# Fitting a nanobody to a RelE/ParE family toxin

A protein surface that mixes oily side chains with charged ones sets a binder two tasks: cover the hydrocarbon closely, and give each polar group it buries a partner to replace water. This is the problem on our target, a type II toxin-antitoxin system RelE/ParE family toxin from Phenylobacterium aquaticum.

Target sequence: MRVRFTRRAFNDLMAQVDWLEQFSPDAARRASQSIQDTLAWLADYPLAAPRVDADHRDVAVRFGRDGFFIRYRIDREDLVVVRVFHGRQAR

Starting nanobody (VHH): QVQLVESGGGSVQAGGSLRLSCVASGDTDIVNGMGWFRQAPGKEREGVAALIIVRGRTYYADSVKGRFTVSLDNAKNTVYLQMNSLKPEDTALYYCAAGSPLLGNPLSPSAYDYWGQGTQVTVSA

The predicted pose of the binder on its target:
Amino acid sequence: MRVRFTRRAFNDLMAQVDWLEQFSPDAARRASQSIQDTLAWLADYPLAAPRVDADHRDVAVRFGRDGFFIRYRIDREDLVVVRVFHGRQAR
Amino acid sequence: QVQLVESGGGSVQAGGSLRLSCVASGDTDIVNGMGWFRQAPGKEREGVAALIIVRGRTYYADSVKGRFTVSLDNAKNTVYLQMNSLKPEDTALYYCAAGSPLLGNPLSPSAYDYWGQGTQVTVSA
């Protein structure tokens, strides 16, 4: 499947990466890579993550202590990321 | 689906200026960055300039820094490339691209999902 980001999801991701950059450019790069790696396999297995409602699923991204969650939907040939949450963020 | 339409190409003498435009239409909610690429005959397509819509971050190839400026009009879903001090080596077919160029090189073609048909820029000595 093809991975797409909504504007909100892209903003979420940029905020996470920018926050990490302030402490460690290397951590920001590694977090970005972990998110990319998760989305790469998820594009092949789009139904792997559990549903959170009728249309959306959350996949865990392992990174550091807390990691991230990626909320997505499937729209025909597209895996559309709608949110990127920090692991301790309310969902 | 996103459609991209370039305009503003043409012929100009070295030292001159051109302004390219690219209008995005369709599902623009999934457009998070836009870039300009160029391809000269017999060469690989290369990144020229790019803009991340969030926070307006811009990126330029070394060969065009100081001469080219990328900008965005959000209200019109239009990205511009202002090209000043043009040189014969800037002669190429210029493409607009759109996508979510997040986690790699914003000047890499692989970072983009949608492409225009291109507009020709010719710079004569």
């Amino acid at each position: 499947m093809r991975v797409r980001f909504t504007r909100r999801a892209f903003n979420d991701l940029m905020a996470q990466v920018d926050w990490l950059e302030q402490f460690s450019p290397d951590a920001a790069r590694r977090a970005s890579q972990s998110i990319q790696d998760t989305l790469a396999w998820l594009a092949d297995y789009p139904l792997a993550a559990p549903r959170v409602d009728a249309d959306h699923r959350d996949v865990a991204v392992r990174f550091g202590r807390d990691g991230f969650f990626i909320r997505y939907r499937i729209d025909r040939e597209d895996l559309v990321v709608v949110r990127v949450f920090h692991g301790r963020q309310a969902r | 689906q996103v459609q991209l339409v370039e305009s503003g190409g043409g012929s100009v003498q070295a030292g001159g200026s051109l302004r390219l435009s690219c209008v995005a239409s369709g599902d623009t909610d999934i457009v998070n960055g836009m870039g300009w690429f160029r391809q000269a005959p017999g060469k690989e397509r290369e990144g020229v300039a790019a803009l991340i819509i969030v926070r307006g971050r811009t990126y330029y190839a070394d060969s065009v820094k100081g001469r080219f400026t990328v900008s965005l009009d959000n209200a019109k879903n239009t990205v511009y490339l202002q090209m000043n001090s043009l040189k014969p080596e800037d002669t190429a077919l210029y493409y607009c691209a759109a996508g979510s160029p997040l986690l790699g090189n914003p000047l890499s073609p692989s970072a983009y999902d949608y492409w225009g048909q291109g507009t020709q820029v010719t710079v004569s000595a």

Every structure and outcome below comes from computation, and none has been measured at the bench. Positions are numbered sequentially along each chain, without an antibody numbering scheme.

The nanobody's CDR1 lies along a target strand carrying R4 and F5. CDR2 faces a target helix bearing R7, F10, N11 and D18, and CDR3 reaches across both elements toward S32 on another helix. Each mutant is compared with the template, meaning the best design so far. Residues belong to the nanobody unless marked as the target's.

## I to E at position 30, N to I at position 32

With these two CDR1 substitutions, the mutant ranks far worse. In the template, I30 rests against target R4 and F5, while N32 hydrogen-bonds to the backbone of target F5 and touches target F10. The mutant cannot be placed reliably on the target. Adding charge at a nonpolar contact and removing a hydrogen-bonding amide could each be costly.

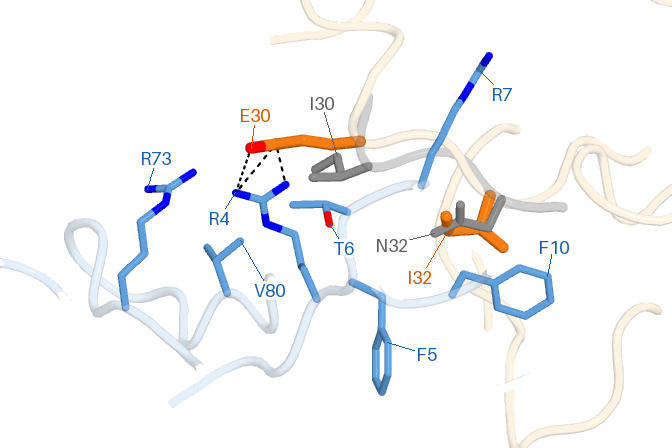
I to E at position 30 and N to I at position 32 near target R4, F5 and F10, with old side chains gray, new ones orange and target residues blue. These views use one predicted model apiece and draw its polar contacts as dashes; the text follows the consensus of the predictions, so the two can differ.

## R to F at position 55, S to L at position 100

This pair brings a large predicted loss. R55 in CDR2 forms a salt bridge with target D18, which phenylalanine cannot make. S100 in CDR3 sits against target F5 and F10, where leucine may need too much room. No dependable pose emerges to test either explanation.

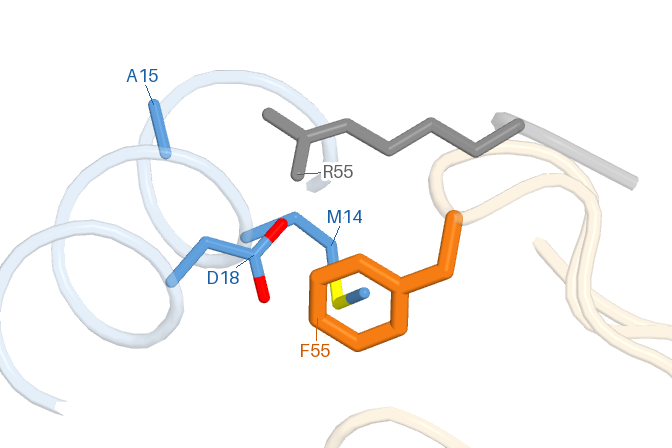
R to F at position 55 near target M14, A15 and D18, with the mutant laid onto the template's pose.

## D to N at position 29, V to K at position 54

The modelled interaction gets much weaker with these substitutions, and the binding geometry becomes uncertain. D29 in CDR1 touches target T6 and shares a backbone-to-backbone hydrogen bond with target R7, which asparagine could in principle keep. V54 in CDR2 lies on target F10 and N11, where a charged lysine may fit poorly. Their separate effects are unknown.

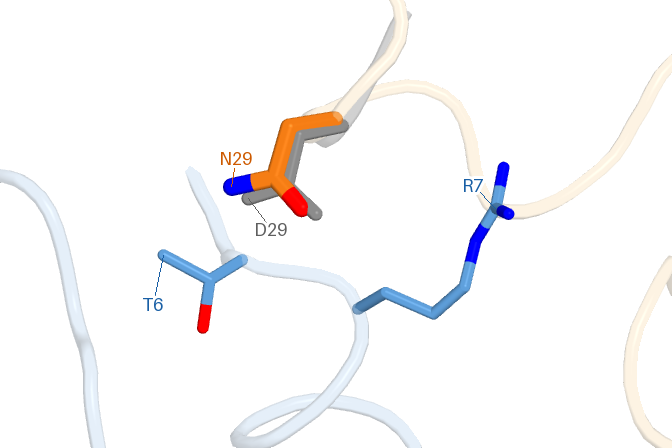
D to N at position 29 beside target T6 and R7.

## N to I at position 32, V to H at position 54

Together, these changes are computed to be strongly unfavorable. Isoleucine again removes the amide that bonds to the target strand, while histidine puts a polar ring where valine meets target F10 and N11. Without a credible pose, histidine's own effect cannot be judged.

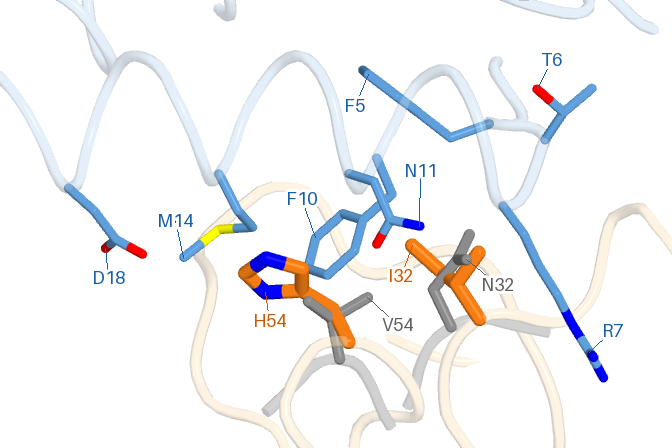
N to I at position 32 and V to H at position 54 near target F5, R7, F10 and N11.

## N to S at position 32

Predicted affinity is far lower with serine alone, and the complex has no well-defined arrangement. Serine can form hydrogen bonds, but it is shorter than asparagine. Polarity therefore seems insufficient here: the side chain probably has to reach the backbone of target F5 at the proper distance and angle.

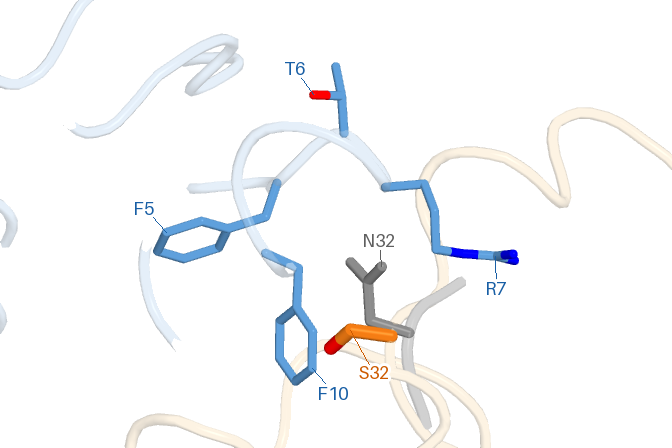
N to S at position 32 near target F5 and F10, with the mutant laid onto the template's pose.

## V to Y at position 54, L to A at position 102

This mutant ranks better. Y54 keeps valine's contacts with target F10 and N11, extends to target M14, and hydrogen-bonds to target D18. Tyrosine plausibly suits this helix because its ring covers nonpolar surface while its hydroxyl meets a carboxylate.

In CDR3, A102 gives up leucine's contacts with target F5 and L13, and touches target F10 and M14. The comparison cannot divide the credit, and both substitutions enter the template.

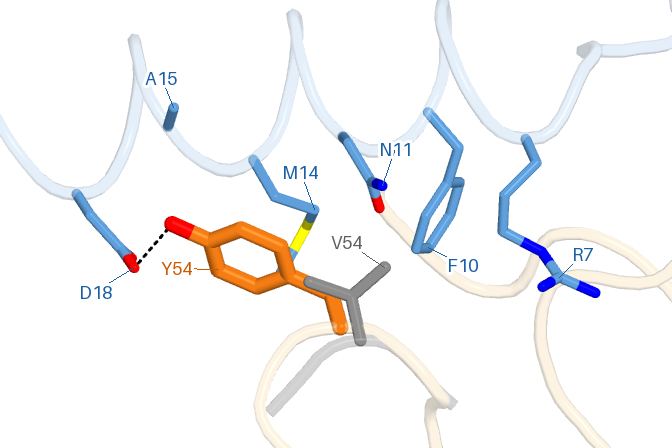
V to Y at position 54 beside target F10, N11, M14 and D18.

## Y to L at position 54

Leucine at this position produces a large predicted loss. It touches target R7 and N11, abandoning tyrosine's contacts with target F10 and M14 and its bond to target D18. R55 picks up target M14, but N32 loses a hydrogen bond to target R7 that it makes in the current template. A hydrophobic side chain alone appears unable to do tyrosine's job.

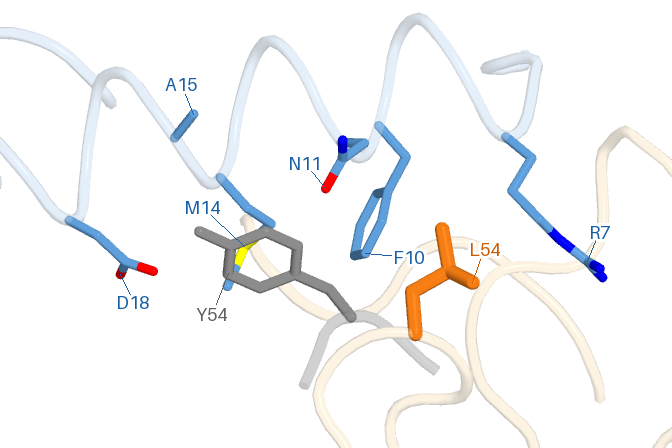
Y to L at position 54 near target R7, F10, N11, M14 and D18.

## S to I at position 100, A to W at position 102

Enlarging both CDR3 residues makes the modelled interaction much weaker. I100 adds target R4 to serine's contacts, and W102 adds target L13, S32 and Q36 to alanine's. Meanwhile, neighboring L103 loses its contact with target L13 and its backbone hydrogen bond to target Q36. The added bulk may displace the loop, so touching more residues need not mean fitting better.

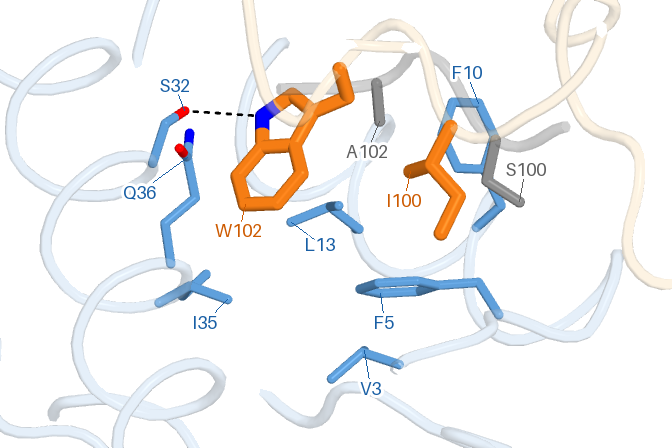
S to I at position 100 and A to W at position 102 among target F5, F10, L13, S32 and Q36.

## I to D at position 30, Y to W at position 54

The mutant carrying this pair ranks far below the template. Locally, both look reasonable: D30 forms a salt bridge with target R4, and W54 keeps a hydrogen bond to target D18, though it leaves target F10.

Elsewhere, D113 in CDR3 loses its own salt bridge with target R4, and D29 loses its backbone bond to target R7. Y114 gains a bond to target R2. The new aspartate may simply compete for an arginine that already had a partner, but tryptophan could also contribute to the loss.

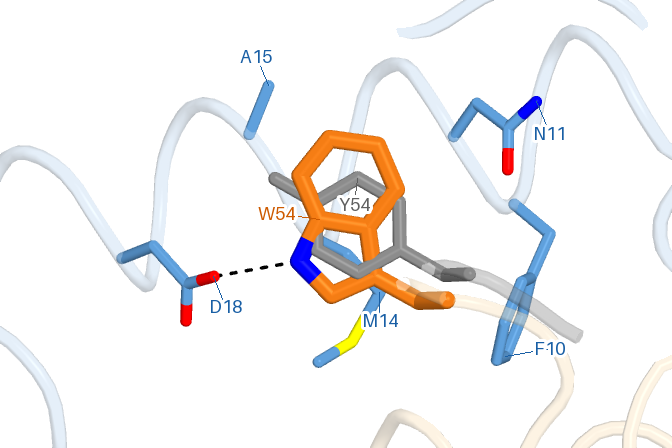
Y to W at position 54 beside target F10, N11, M14, A15 and D18.

## N to Y at position 32, R to H at position 57

Predicted affinity drops sharply with these two substitutions, and no trustworthy pose remains. In the template, N32 bonds to both target R7 and the backbone of target F5, while R57 in CDR2 forms a salt bridge with target D18. Tyrosine is much bulkier than asparagine, and histidine is shorter than arginine and mostly uncharged, so both interactions are at risk.

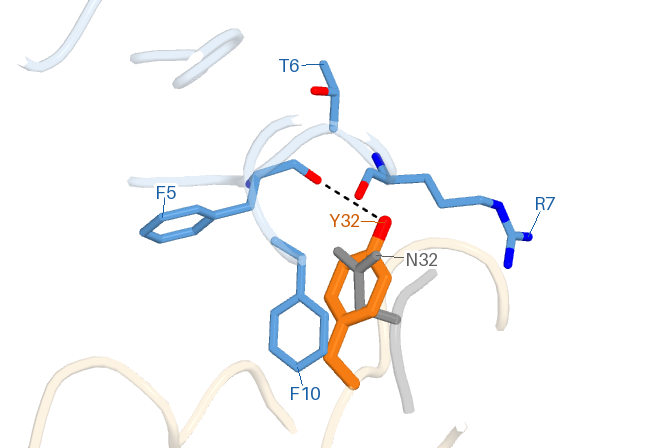
N to Y at position 32 near target F5, R7 and F10.

## D to E at position 29, Y to N at position 54

This combination is computed to be highly unfavorable. E29 keeps the backbone bond to target R7 and adds a salt bridge with target R73. N54, however, only grazes target R7, and all of tyrosine's contacts disappear, although R55 moves onto target M14. The loss at 54 is the likelier cause, given the leucine result, but the pair leaves that unproven.

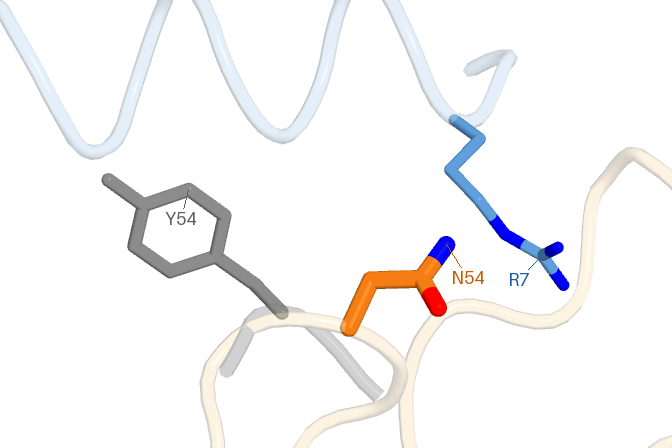
Y to N at position 54 near target R7, with the old nanobody laid onto the new pose.

## N to Y at position 32

On its own, tyrosine at 32 still ranks far worse and leaves the nanobody without a reliable placement. It is thus enough to cause a large loss even with R57 intact. Both a smaller and a larger polar residue have now fared poorly, suggesting that asparagine's size and bonding geometry matter together.

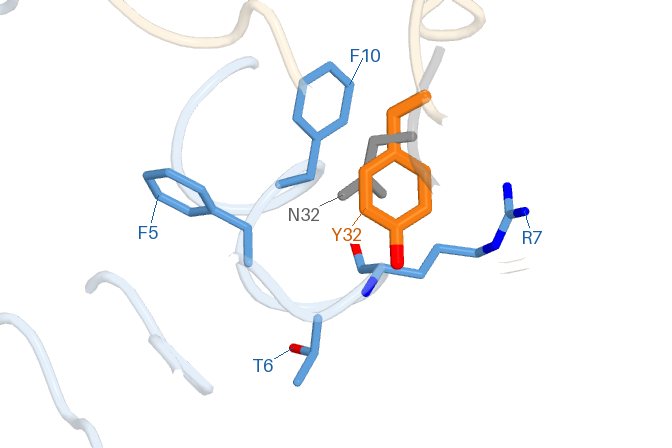
N to Y at position 32 beside target F5, T6, R7 and F10.

## I to F at position 53

Phenylalanine in this CDR2 position gives a predicted gain. Both the old and new side chains lie against target R7, so a new partner does not explain the result. A flat aromatic ring may cover arginine better, perhaps through a cation-π interaction. F53 joins the template.

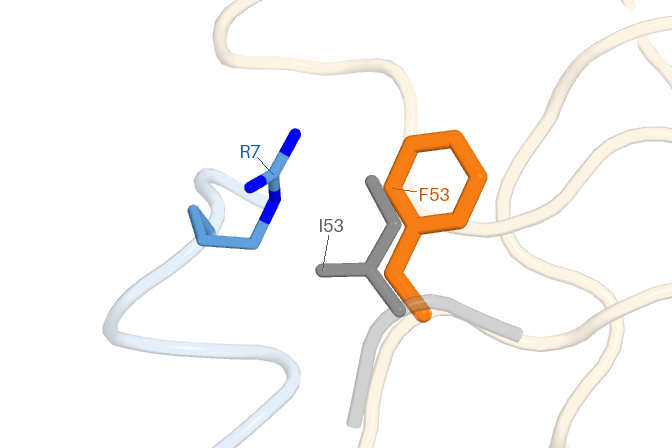
I to F at position 53 beside target R7.

## Y to W at position 112

Predicted affinity is essentially unchanged by this CDR3 substitution. Neither aromatic residue makes persistent contact with the target, so the larger ring seems to have nothing to offer the interface. The template keeps Y112.

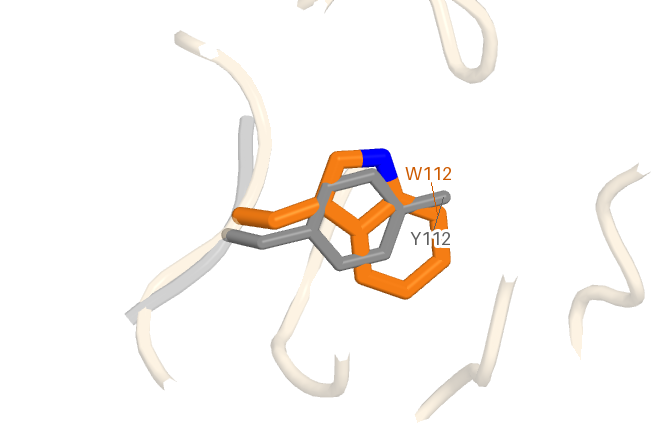
Y to W at position 112, with no target residue close enough to be drawn.

## I to V at position 30, L to F at position 103

With this pair, the modelled interaction gets stronger. V30 touches target R4 and F5, where isoleucine in the current template touches only target R4. F103 keeps leucine's contacts with target L13 and Q36 and adds target F5, S32, I35 and L39. The backbone bond to target Q36 disappears, as does the contact between A102 and target M14.

The ring appears to fill a largely hydrophobic patch between the target's strand and helices, though its effect is not separated from valine's. Both substitutions are carried forward.

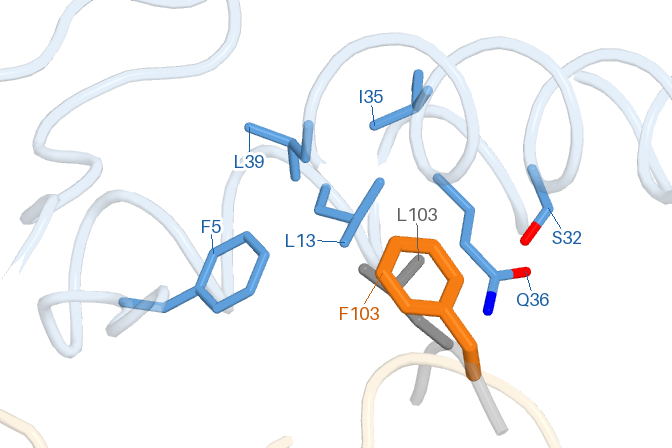
L to F at position 103 among target F5, L13, S32, I35, Q36 and L39.

## Y to V at position 54

Restoring the original valine makes predicted affinity much lower. V54 still touches target F10 and N11 but reaches neither target M14 nor target D18, and F103 loses contact with target L39. This reversal isolates position 54 and shows that, in this template, tyrosine itself matters to the prediction.

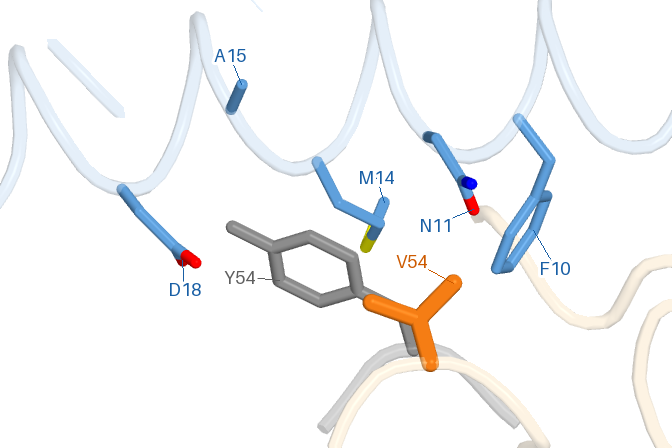
Y to V at position 54 near target F10, N11, M14 and D18.

## F to Q at position 53, P to V at position 101

These substitutions lead to a large predicted loss. Q53 stays against target R7 and adds a hydrogen bond to it, while V101 in CDR3 keeps only a trace of proline's contact with target F10. S100 and A102 also leave target F10, the former gaining a bond to the backbone of target F5 and the latter a contact with that residue. Y54 loses target N11.

Proline may hold the loop in shape over target F10, although removing the ring at 53 could also matter.

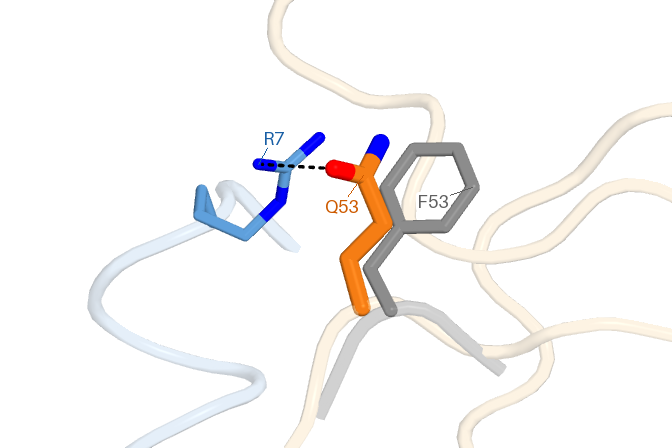
F to Q at position 53 beside target R7.

## The resulting design

The best design overall carries I to V at position 30, I to F at 53, V to Y at 54, L to A at 102 and L to F at 103. It ranks far better than the starting nanobody, and its interface is predicted with confidence.

Final sequence: QVQLVESGGGSVQAGGSLRLSCVASGDTDVVNGMGWFRQAPGKEREGVAALIFYRGRTYYADSVKGRFTVSLDNAKNTVYLQMNSLKPEDTALYYCAAGSPAFGNPLSPSAYDYWGQGTQVTVSA

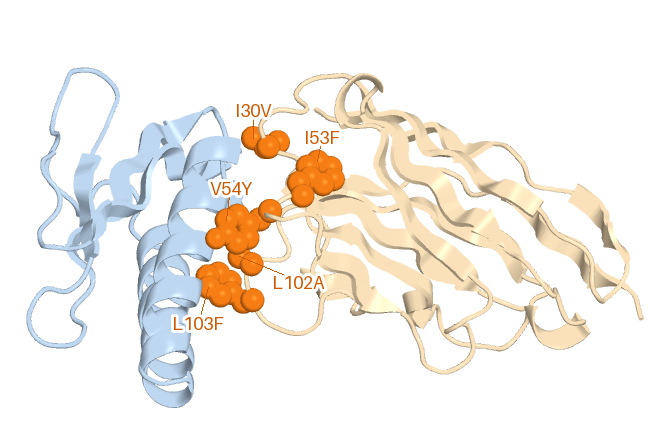
The whole final complex, with the target pale blue, the nanobody pale orange and the side chains that differ from the start as orange spheres.

## What this target wants from a binder

The predictions favor asparagine at 32, bonded to target R7 and the backbone of target F5, and tyrosine at 54, covering target F10 and M14 while bonding to target D18. Phenylalanine at 53 is preferred over isoleucine against target R7. These preferences rest on single substitutions.

Paired substitutions give less certain support for phenylalanine at 103 in the patch around target L13, I35 and L39, a small hydrophobic residue at 30, and a compact S100, P101 and A102 over target F10. The best model also keeps salt bridges from R55 and R57 to target D18, and from D113 to target R4.

The predictions argue against replacing N32, shortening Y54, crowding positions 100 and 102 together, or accepting a new polar contact at the cost of established ones. Enlarging position 112, which makes no lasting target contact, brings no predicted benefit.